The target is the molecular chaperone Tir from Trinickia, possibly a single domain of it: MANPHYERVLTELSRVLGFTDTHALATGGRIKAGDHIITFIHDEEIDQHHVSVYVDLGKPSSNEKRAFELLLKINFELDASGRGTLSLHPETGHAFYSFKYPLNDVASGQSLLDNLARAVADVAVEGAAAAA

The starting antibody Fv, with heavy (HC) and light (LC) chains each numbered sequentially: VH: QVQLQQSAAELARPGASVKMSCKASGYDFTTGGMHWVKQRPGQGLEWIGYIKPANGNTEYNQNFKDKTTLTADKSSSTAYMQLNSLTSEDSAVYYCARPGLIQSLDYWGQGTLVTVSA VL: DIVLTQSPASLAVSLGQRATISCRASESVTDENVTFLNWFQQTPGQPPKLLIYGASNLASGVPARFSGSGSGTDFSLNIHPMEEDDTAMYFCQQDKDNRWTFGGGTKLEIK

This is the structural model for those sequences.
């Protein structure tokens, strides 16, 4: 347990989402948000100042070469703007969008939800969902 | 304010085809999927399938795979469902629906009534 | 596809009493701490309305007299105390892998 804000922010997010058990998400939970499975990862040995948020975008389109090329090109734009990363899960082959959310005094469950909503919209608008 | 507005009721003959629409507003149409559900009068709900508007990918309930075609037009934020080879068993209300990003919310269209009669 | 078996098909409950509706799935709808079991209410002429998501979480605007429980394959919806506005059809639904199936429905009415 490295960052004192981790449990607080995830508990606040659980409340905003209306969960009956507001503490379960902070212990390594996953949620379904719309049609996306979202995973929250906080590993103090890797990055104690952020929670990493992984958005499952689903399996890429059947034209895998074209899909992977597009994901890589979009990843170039995302890197230039500092917003997040597109990747493929090594076992399932699903495309993922991931971003880091800072854990500090101004972090909140609502702010994390707002960032998640914006991230999903941005990835879709910028064409990553089209590759999927 | 998220809204799903469906096209008007359809009256059709057996063997014909109908195509209905579901126009989305108040959110980015390309985020997530649009689901379709059938309800015959006085009966339960049957999932037909969904479409991902961003790329056109579809999943179908096996029972509807040969009956239905789902499409989407990103420029008009509209999803479509076509029913083919209509029979009296196709007479039903058809809903479009999507779960909200906040899972405590869901969004359903008002339904399109299809009536198939000779 | 996951089959949901809902019981009873019809239920009459006196005002103020408890209504209990069961839903059994043909295979687990709980995966890695996410439960894909939801409950819907439908009044005549209206689309279905979400009541409970993830087995036990209340949807926005749903009164606390509704509650859900269960995991894996066995789930329940409870309404206590029963009120006149609760006369409706109730459906369980699962959304695992974004492939939906519905229970057969339960007609709930005032006794």
């Amino acid at each position: 347990m490295a960052n004192p804000h981790y449990e607080r922010v995830l508990t606040e997010l659980s409340r905003v989402l209306g969960f009956t058990d507001t503490h379960a998400l902070a212990t390594g939970g996953r949620i379904k948000a719309g049609d996306h499975i979202i995973t929250f990862i906080h590993d103090e040995e890797i990055d104690q100042h952020h929670v990493s948020v992984y958005v499952d975008l689903g399996k890429p389109s059947s034209n895998e070469k074209r899909a992977f090329e597009l994901l890589l090109k979009i990843n170039f734009e995302l890197d230039a703007s500092g917003r997040g990363t597109l990747s493929l899960h090594p076992e399932t082959g699903h495309a993922f969008y991931s971003f880091k959310y800072p854990l500090n005094d101004v972090a909140s469950g609502q702010s994390l939800l707002d960032n998640l909503a914006r991230a999903v919209a941005d990835v879709a608008v910028e064409g990553a969902a089209a590759a999927a | 304010q998220v809204q799903l507005q469906q096209s008007a009721a359809e009256l059709a003959r057996p063997g014909a085809s109908v195509k209905m629409s579901c126009k989305a507003s108040g959110y980015d149409f390309t985020t997530g999927g649009m689901h379709w559900v059938k309800q015959r009068p006085g009966q339960g709900l049957e999932w037909i399938g969904y479409i991902k508007p961003a790329n056109g990918n579809t999943e179908y309930n096996q029972n509807f795979k040969d009956k239905t075609t789902l499409t989407a037009d990103k420029s008009s934020s509209t999803a479509y469902m076509q029913l083919n080879s209509l029979t009296s068993e196709d007479s039903a209300v058809y809903y479009c629906a999507r779960p909200g990003l906040i899972q405590s919310l869901d969004y359903w269209g008002q339904g399109t009534l299809v009536t198939v009669s000779a | 596809d996951i089959v949901l078996t809902q019981s009873p098909a019809s239920l009459a409950v006196s005002l103020g009493q408890r209504a209990t509706i069961s839903c059994r799935a043909s295979e687990s709808v709980t995966d890695e701490n996410v439960t894909f079991l939801n409950w819907f209410q439908q009044t005549p002429g209206q689309p279905p309305k979400l009541l409970i998501y993830g087995a036990s979480n209340l949807a926005s605007g749903v009164p606390a007299r509704f509650s859900g429980s269960g995991s894996g394959t066995d789930f329940s919806l409870n309404i206590h105390p029963m009120e006149e506005d609760d006369t409706a059809m109730y459906f369980c639904q699962q959304d695992k892998d974004n492939r939906w199936t519905f229970g057969g429905g339960t007609k709930l009415e005032i006794k």

Every structure and binding effect described here is a computed prediction, not a measurement.

The first mutant swaps G to R at HC position 32 and K to R at HC position 52. The glycine grazes target D35, and the lysine hydrogen-bonds to the backbone of target L57. The calculation strongly disfavors the pair and yields no reliable pose. Crowding by arginine is plausible, but there are no contacts to confirm it.

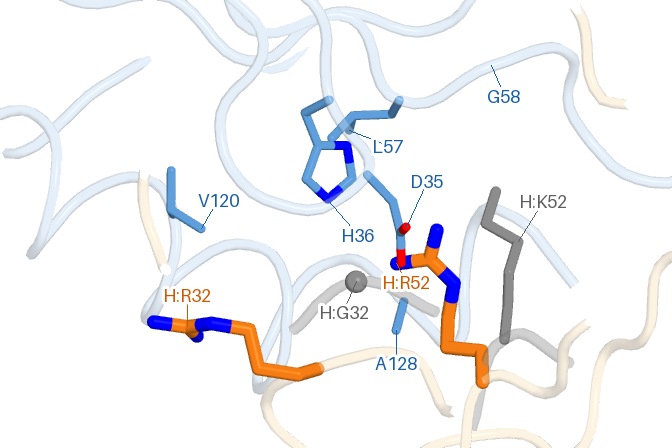
G to R at HC 32 and K to R at HC 52 near target D35 and L57, with old side chains gray, new ones orange and target residues blue. Throughout, dashed lines are the polar contacts of just the one model drawn; a bond that most other predictions lack is treated as absent in the text.

The next mutant changes G to A at HC position 33 and D to E at LC position 95. The glycine backbone hydrogen-bonds to target D35, while the aspartate forms a salt bridge with target K32. This too is strongly disfavored, with no trustworthy pose. Each swap adds just one carbon and preserves charge, which suggests tight geometry at one site or both.

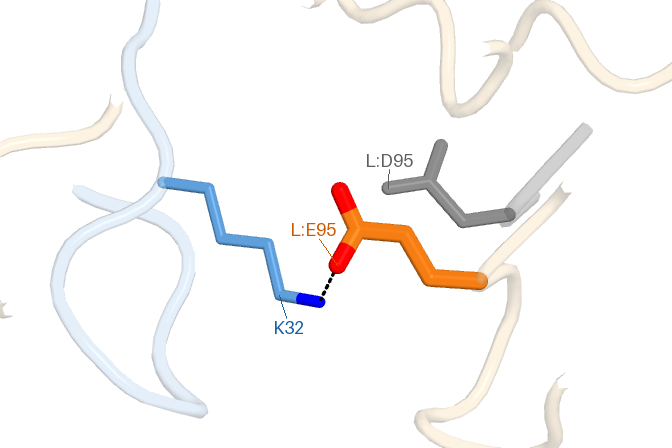
D to E at LC 95, beside target K32.

D to S at HC position 28 comes with D to G at LC position 95. The former aspartate brushes target A121 and V125, and the latter pairs with target K32. The calculation heavily disfavors the mutant and cannot place it with confidence. Losing the salt bridge seems the likelier cause, although both swaps remove a negative charge.

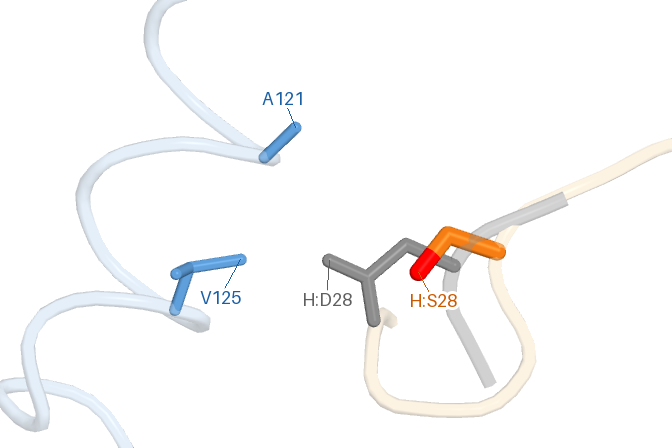
D to S at HC 28, overlaid on the incumbent's pose near target A121 and V125.

Another mutant swaps L to F at LC position 58 and N to D at LC position 98. The leucine scarcely reaches target G18, whereas the asparagine hydrogen-bonds to target K32 and the backbone of target D35. The result is strongly disfavored, and its pose is uncertain. Aspartate lacks the amide's hydrogen-bond donor and may be repelled by target D35.

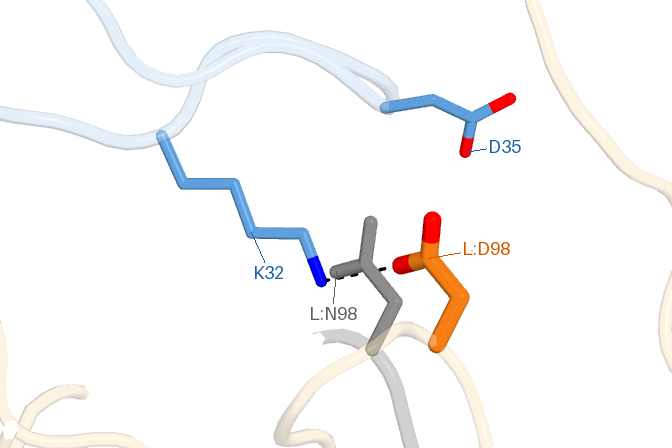
N to D at LC 98, with target K32 and D35.

Next come I to S at HC position 102 and Y to L at LC position 53. The isoleucine rests on target L113, and the framework tyrosine lies against target F19 while bonding to the backbone of target L17. The calculation disfavors this by a wide margin. Serine only skims target V16 and L17, and leucine finds no lasting partner. New contacts from HC N55 to target A128 and HC Q103 to target F19 apparently cannot replace what is lost.

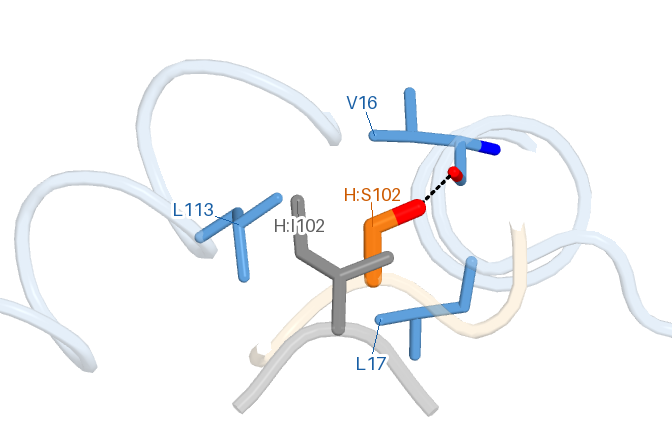
I to S at HC 102, near target V16, L17 and L113.

K to Y at HC position 52 and I to Y at HC position 102 replace the residues that meet target L57 and L113, respectively. The mutant is disfavored. HC Y102 covers target L17 and L113, and HC L101 gains contacts with target G34 and V120, but HC Y52 loses the backbone bond and merely brushes target H36 and A124. That loss may outweigh the added packing.

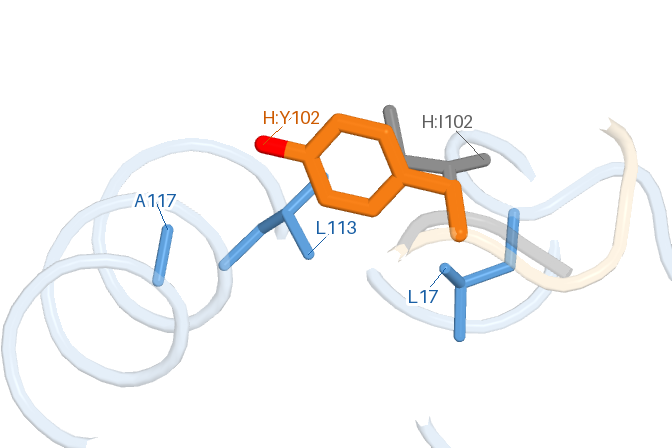
I to Y at HC 102, among target L17, L113 and A117.

The following mutant carries L to F at HC position 101 and V to I at LC position 34. The leucine touches target A33 and A117, and the valine touches target R30 and I31. The calculation favors the pair, and this mutant replaces the starting design as the incumbent. Phenylalanine additionally reaches target L116 and V120 and forms a backbone hydrogen bond with target G34, while isoleucine adds target I37. Both larger side chains probably fill hydrophobic space better, though their shares cannot be separated.

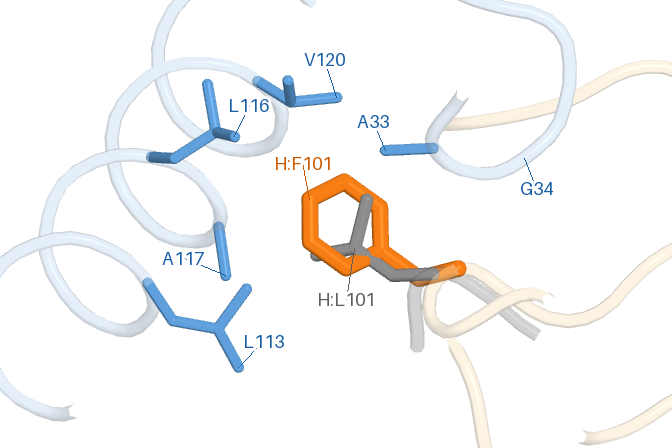
L to F at HC 101, with target A33, G34, L116, A117 and V120.

On this incumbent, F to L at HC position 101 joins N to E at LC position 33. The ring spans target A33 and the helix around target A117, while the asparagine contacts target G28 and R30, bonding to the latter's backbone. The combination is disfavored. Leucine retains only target A33 and A117, glutamate retains only target G28, and LC D95 loses a backbone hydrogen bond to target K32. Either swap could be responsible.

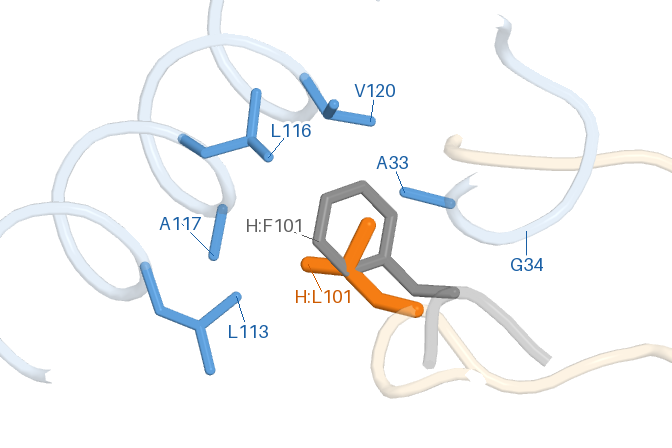
F to L at HC 101, facing target A33, L116, A117 and V120.

Y to V at HC position 50 is paired with D to A at LC position 95. The tyrosine lightly touches target D35, and the aspartate holds target K32 through a salt bridge and a backbone hydrogen bond. Strongly disfavored by the calculation, the mutant has no dependable pose. Glutamate, glycine and alanine at LC 95 all accompany large setbacks, suggesting that both charge and length matter, though none is tested alone.

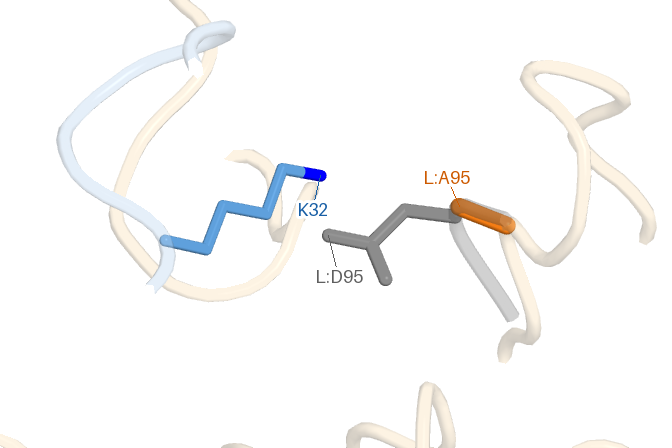
D to A at LC 95, overlaid on the incumbent's pose beside target K32.

The next swaps are I to V at HC position 102 and S to L at LC position 56. The isoleucine contacts target L113, and the serine backbone bonds to target T20. The calculation is essentially indifferent, so the incumbent stays. Valine just grazes target L17, as leucine does target T20. These thinner contacts do not explain the even result.

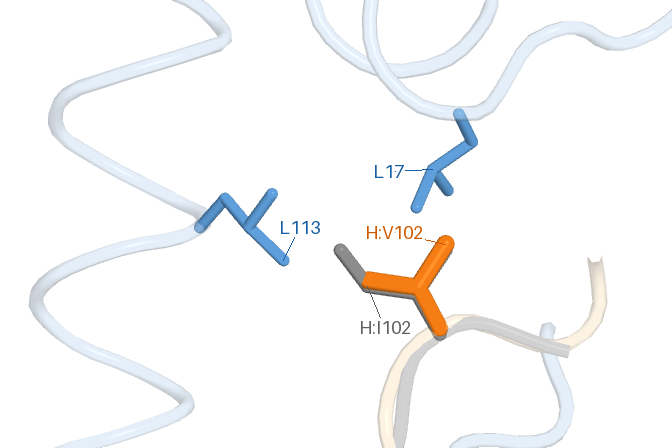
I to V at HC 102, near target L17 and L113.

S to L at LC position 56 returns with E to G at LC position 32. The serine bonds to target T20, and the glutamate forms a salt bridge with target R30. This mutant is favored and becomes the incumbent. LC L56 keeps the backbone bond, and although LC G32 hardly meets target R30, neighboring LC D31 gains a backbone hydrogen bond to it. LC D95 loses its backbone bond to target K32. Glycine may let the loop settle more comfortably, but its effect is not isolated.

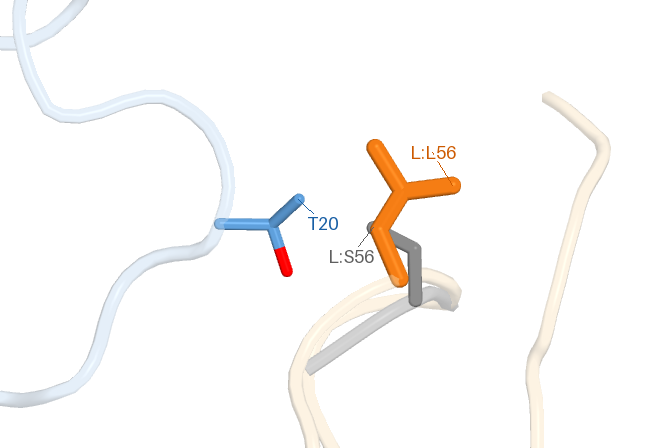
S to L at LC 56, beside target T20.

F to L at HC position 101 and I to V at HC position 102 alter neighbors that together cover target L17, A33, L113, L116, A117 and V120. The calculation disfavors the change. Leucine keeps target A33 and A117 and the bond to target G34, while valine makes only glancing contact with target L17 and L113. The smaller side chains probably leave this hydrophobic patch underfilled.

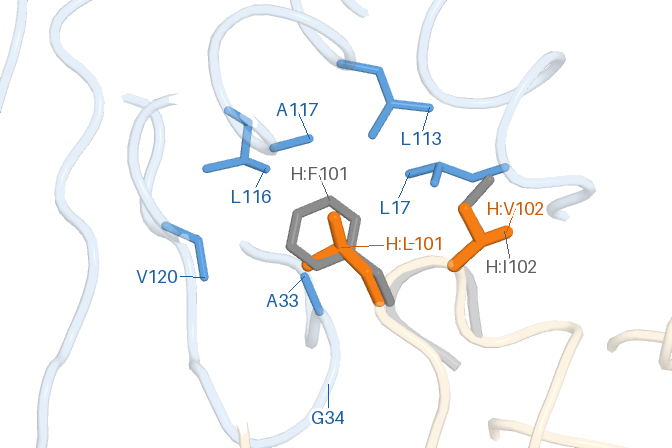
F to L at HC 101 and I to V at HC 102, with target L17, A33, L113, L116 and V120.

G to R at HC position 32 now accompanies N to S at LC position 57. The glycine sits at the edge of target D35, and the asparagine lies on target F19 while bonding to the backbone and side chain of target T20. The mutant is heavily disfavored. Arginine finds no stable contact, and serine bonds to the backbone of target G18 instead. HC G33 and F101 lose their bonds to target D35 and G34, and HC Q103 moves from target K32 toward V16 and L17. Both mutants with this arginine fare very poorly, so its bulk may disturb the nearby loops.

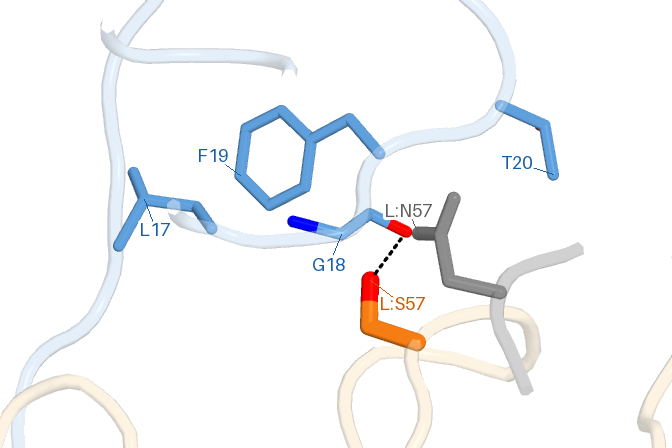
N to S at LC 57, with target G18, F19 and T20.

Another mutant combines G to D at HC position 100 with N to H at LC position 33. The old residues hydrogen-bond to the backbones of target G34 and R30, respectively. The calculation disfavors it. Aspartate preserves its bond, but histidine touches only target G28, and HC P99 slips off target G34. As with glutamate at LC 33, the missing bond to target R30 is a plausible cost.

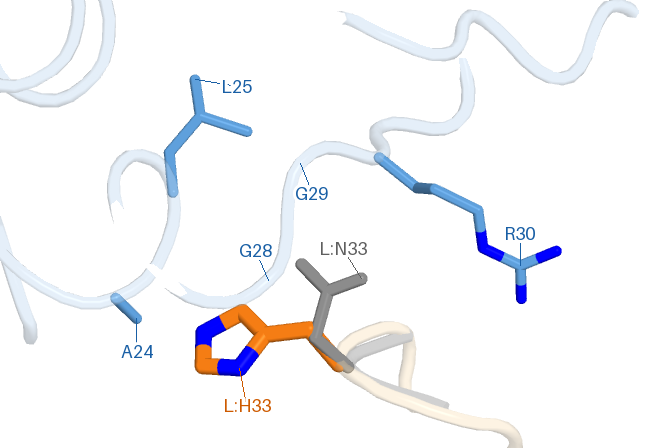
N to H at LC 33, near target G28, G29 and R30.

K to R at HC position 52 is then combined with F to L at HC position 101. The lysine bonds to target L57, and the ring lies across target A33 and the helix from target L113 to V120. This pairing is disfavored. Arginine only brushes target L57 and G58, while leucine gives up target L113, L116 and the bond to G34. Both losses may contribute.

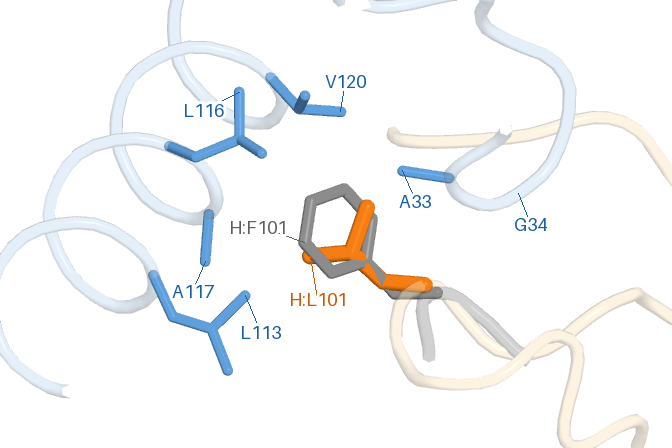
F to L at HC 101, among target A33, G34, L113, L116 and V120.

P to Q at HC position 99 comes with N to H at LC position 98. The proline rests against target G34, and the asparagine bridges target K32 and D35. The calculation disfavors the mutant. Glutamine gains a bond to the backbone of target G34, but histidine touches target D35 without the amide's hydrogen bonds. The pose shifts, and target D35 trades its bonds with HC G33 and H35 for a salt bridge with HC K52, apparently a poor exchange.

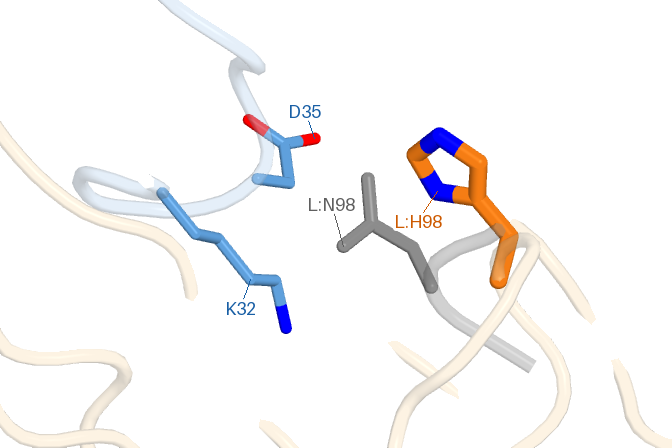
N to H at LC 98, with target K32 and D35.

The best design carries L to F at HC position 101, E to G at LC position 32, V to I at LC position 34 and S to L at LC position 56. The calculation strongly favors it over the start, with moderate confidence in the modelled interface.

Its sequence is: VH: QVQLQQSAAELARPGASVKMSCKASGYDFTTGGMHWVKQRPGQGLEWIGYIKPANGNTEYNQNFKDKTTLTADKSSSTAYMQLNSLTSEDSAVYYCARPGFIQSLDYWGQGTLVTVSA VL: DIVLTQSPASLAVSLGQRATISCRASESVTDGNITFLNWFQQTPGQPPKLLIYGALNLASGVPARFSGSGSGTDFSLNIHPMEEDDTAMYFCQQDKDNRWTFGGGTKLEIK

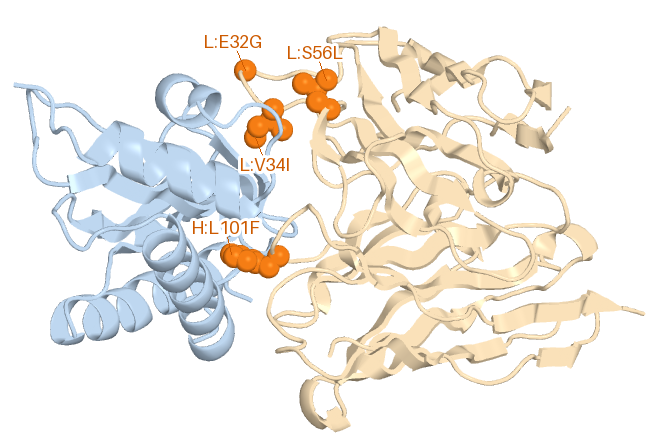
The final complex, with the target pale blue, the binder pale orange and side chains that differ from the start as orange spheres.

The predictions favor hydrophobic bulk alongside a closely fitted polar network, although paired swaps leave individual roles inferred. They prefer phenylalanine at HC 101 against target A33 and the L113 to V120 helix, isoleucine beside it at HC 102, and isoleucine at LC 34 against target I31 and I37. Target K32, G34 and D35 are best met by LC D95 and N98 together with HC G33, H35, P99 and G100. Around this center, the favored design keeps hydrogen bonds from HC K52 and LC N33, Y53 and N57 to the target backbone, and it accommodates glycine at LC 32 and leucine at LC 56. The predictions argue against arginine at HC 32, shrinking HC 101, replacing the aspartate at LC 95, or exchanging those hydrogen-bonding side chains, even for similar ones.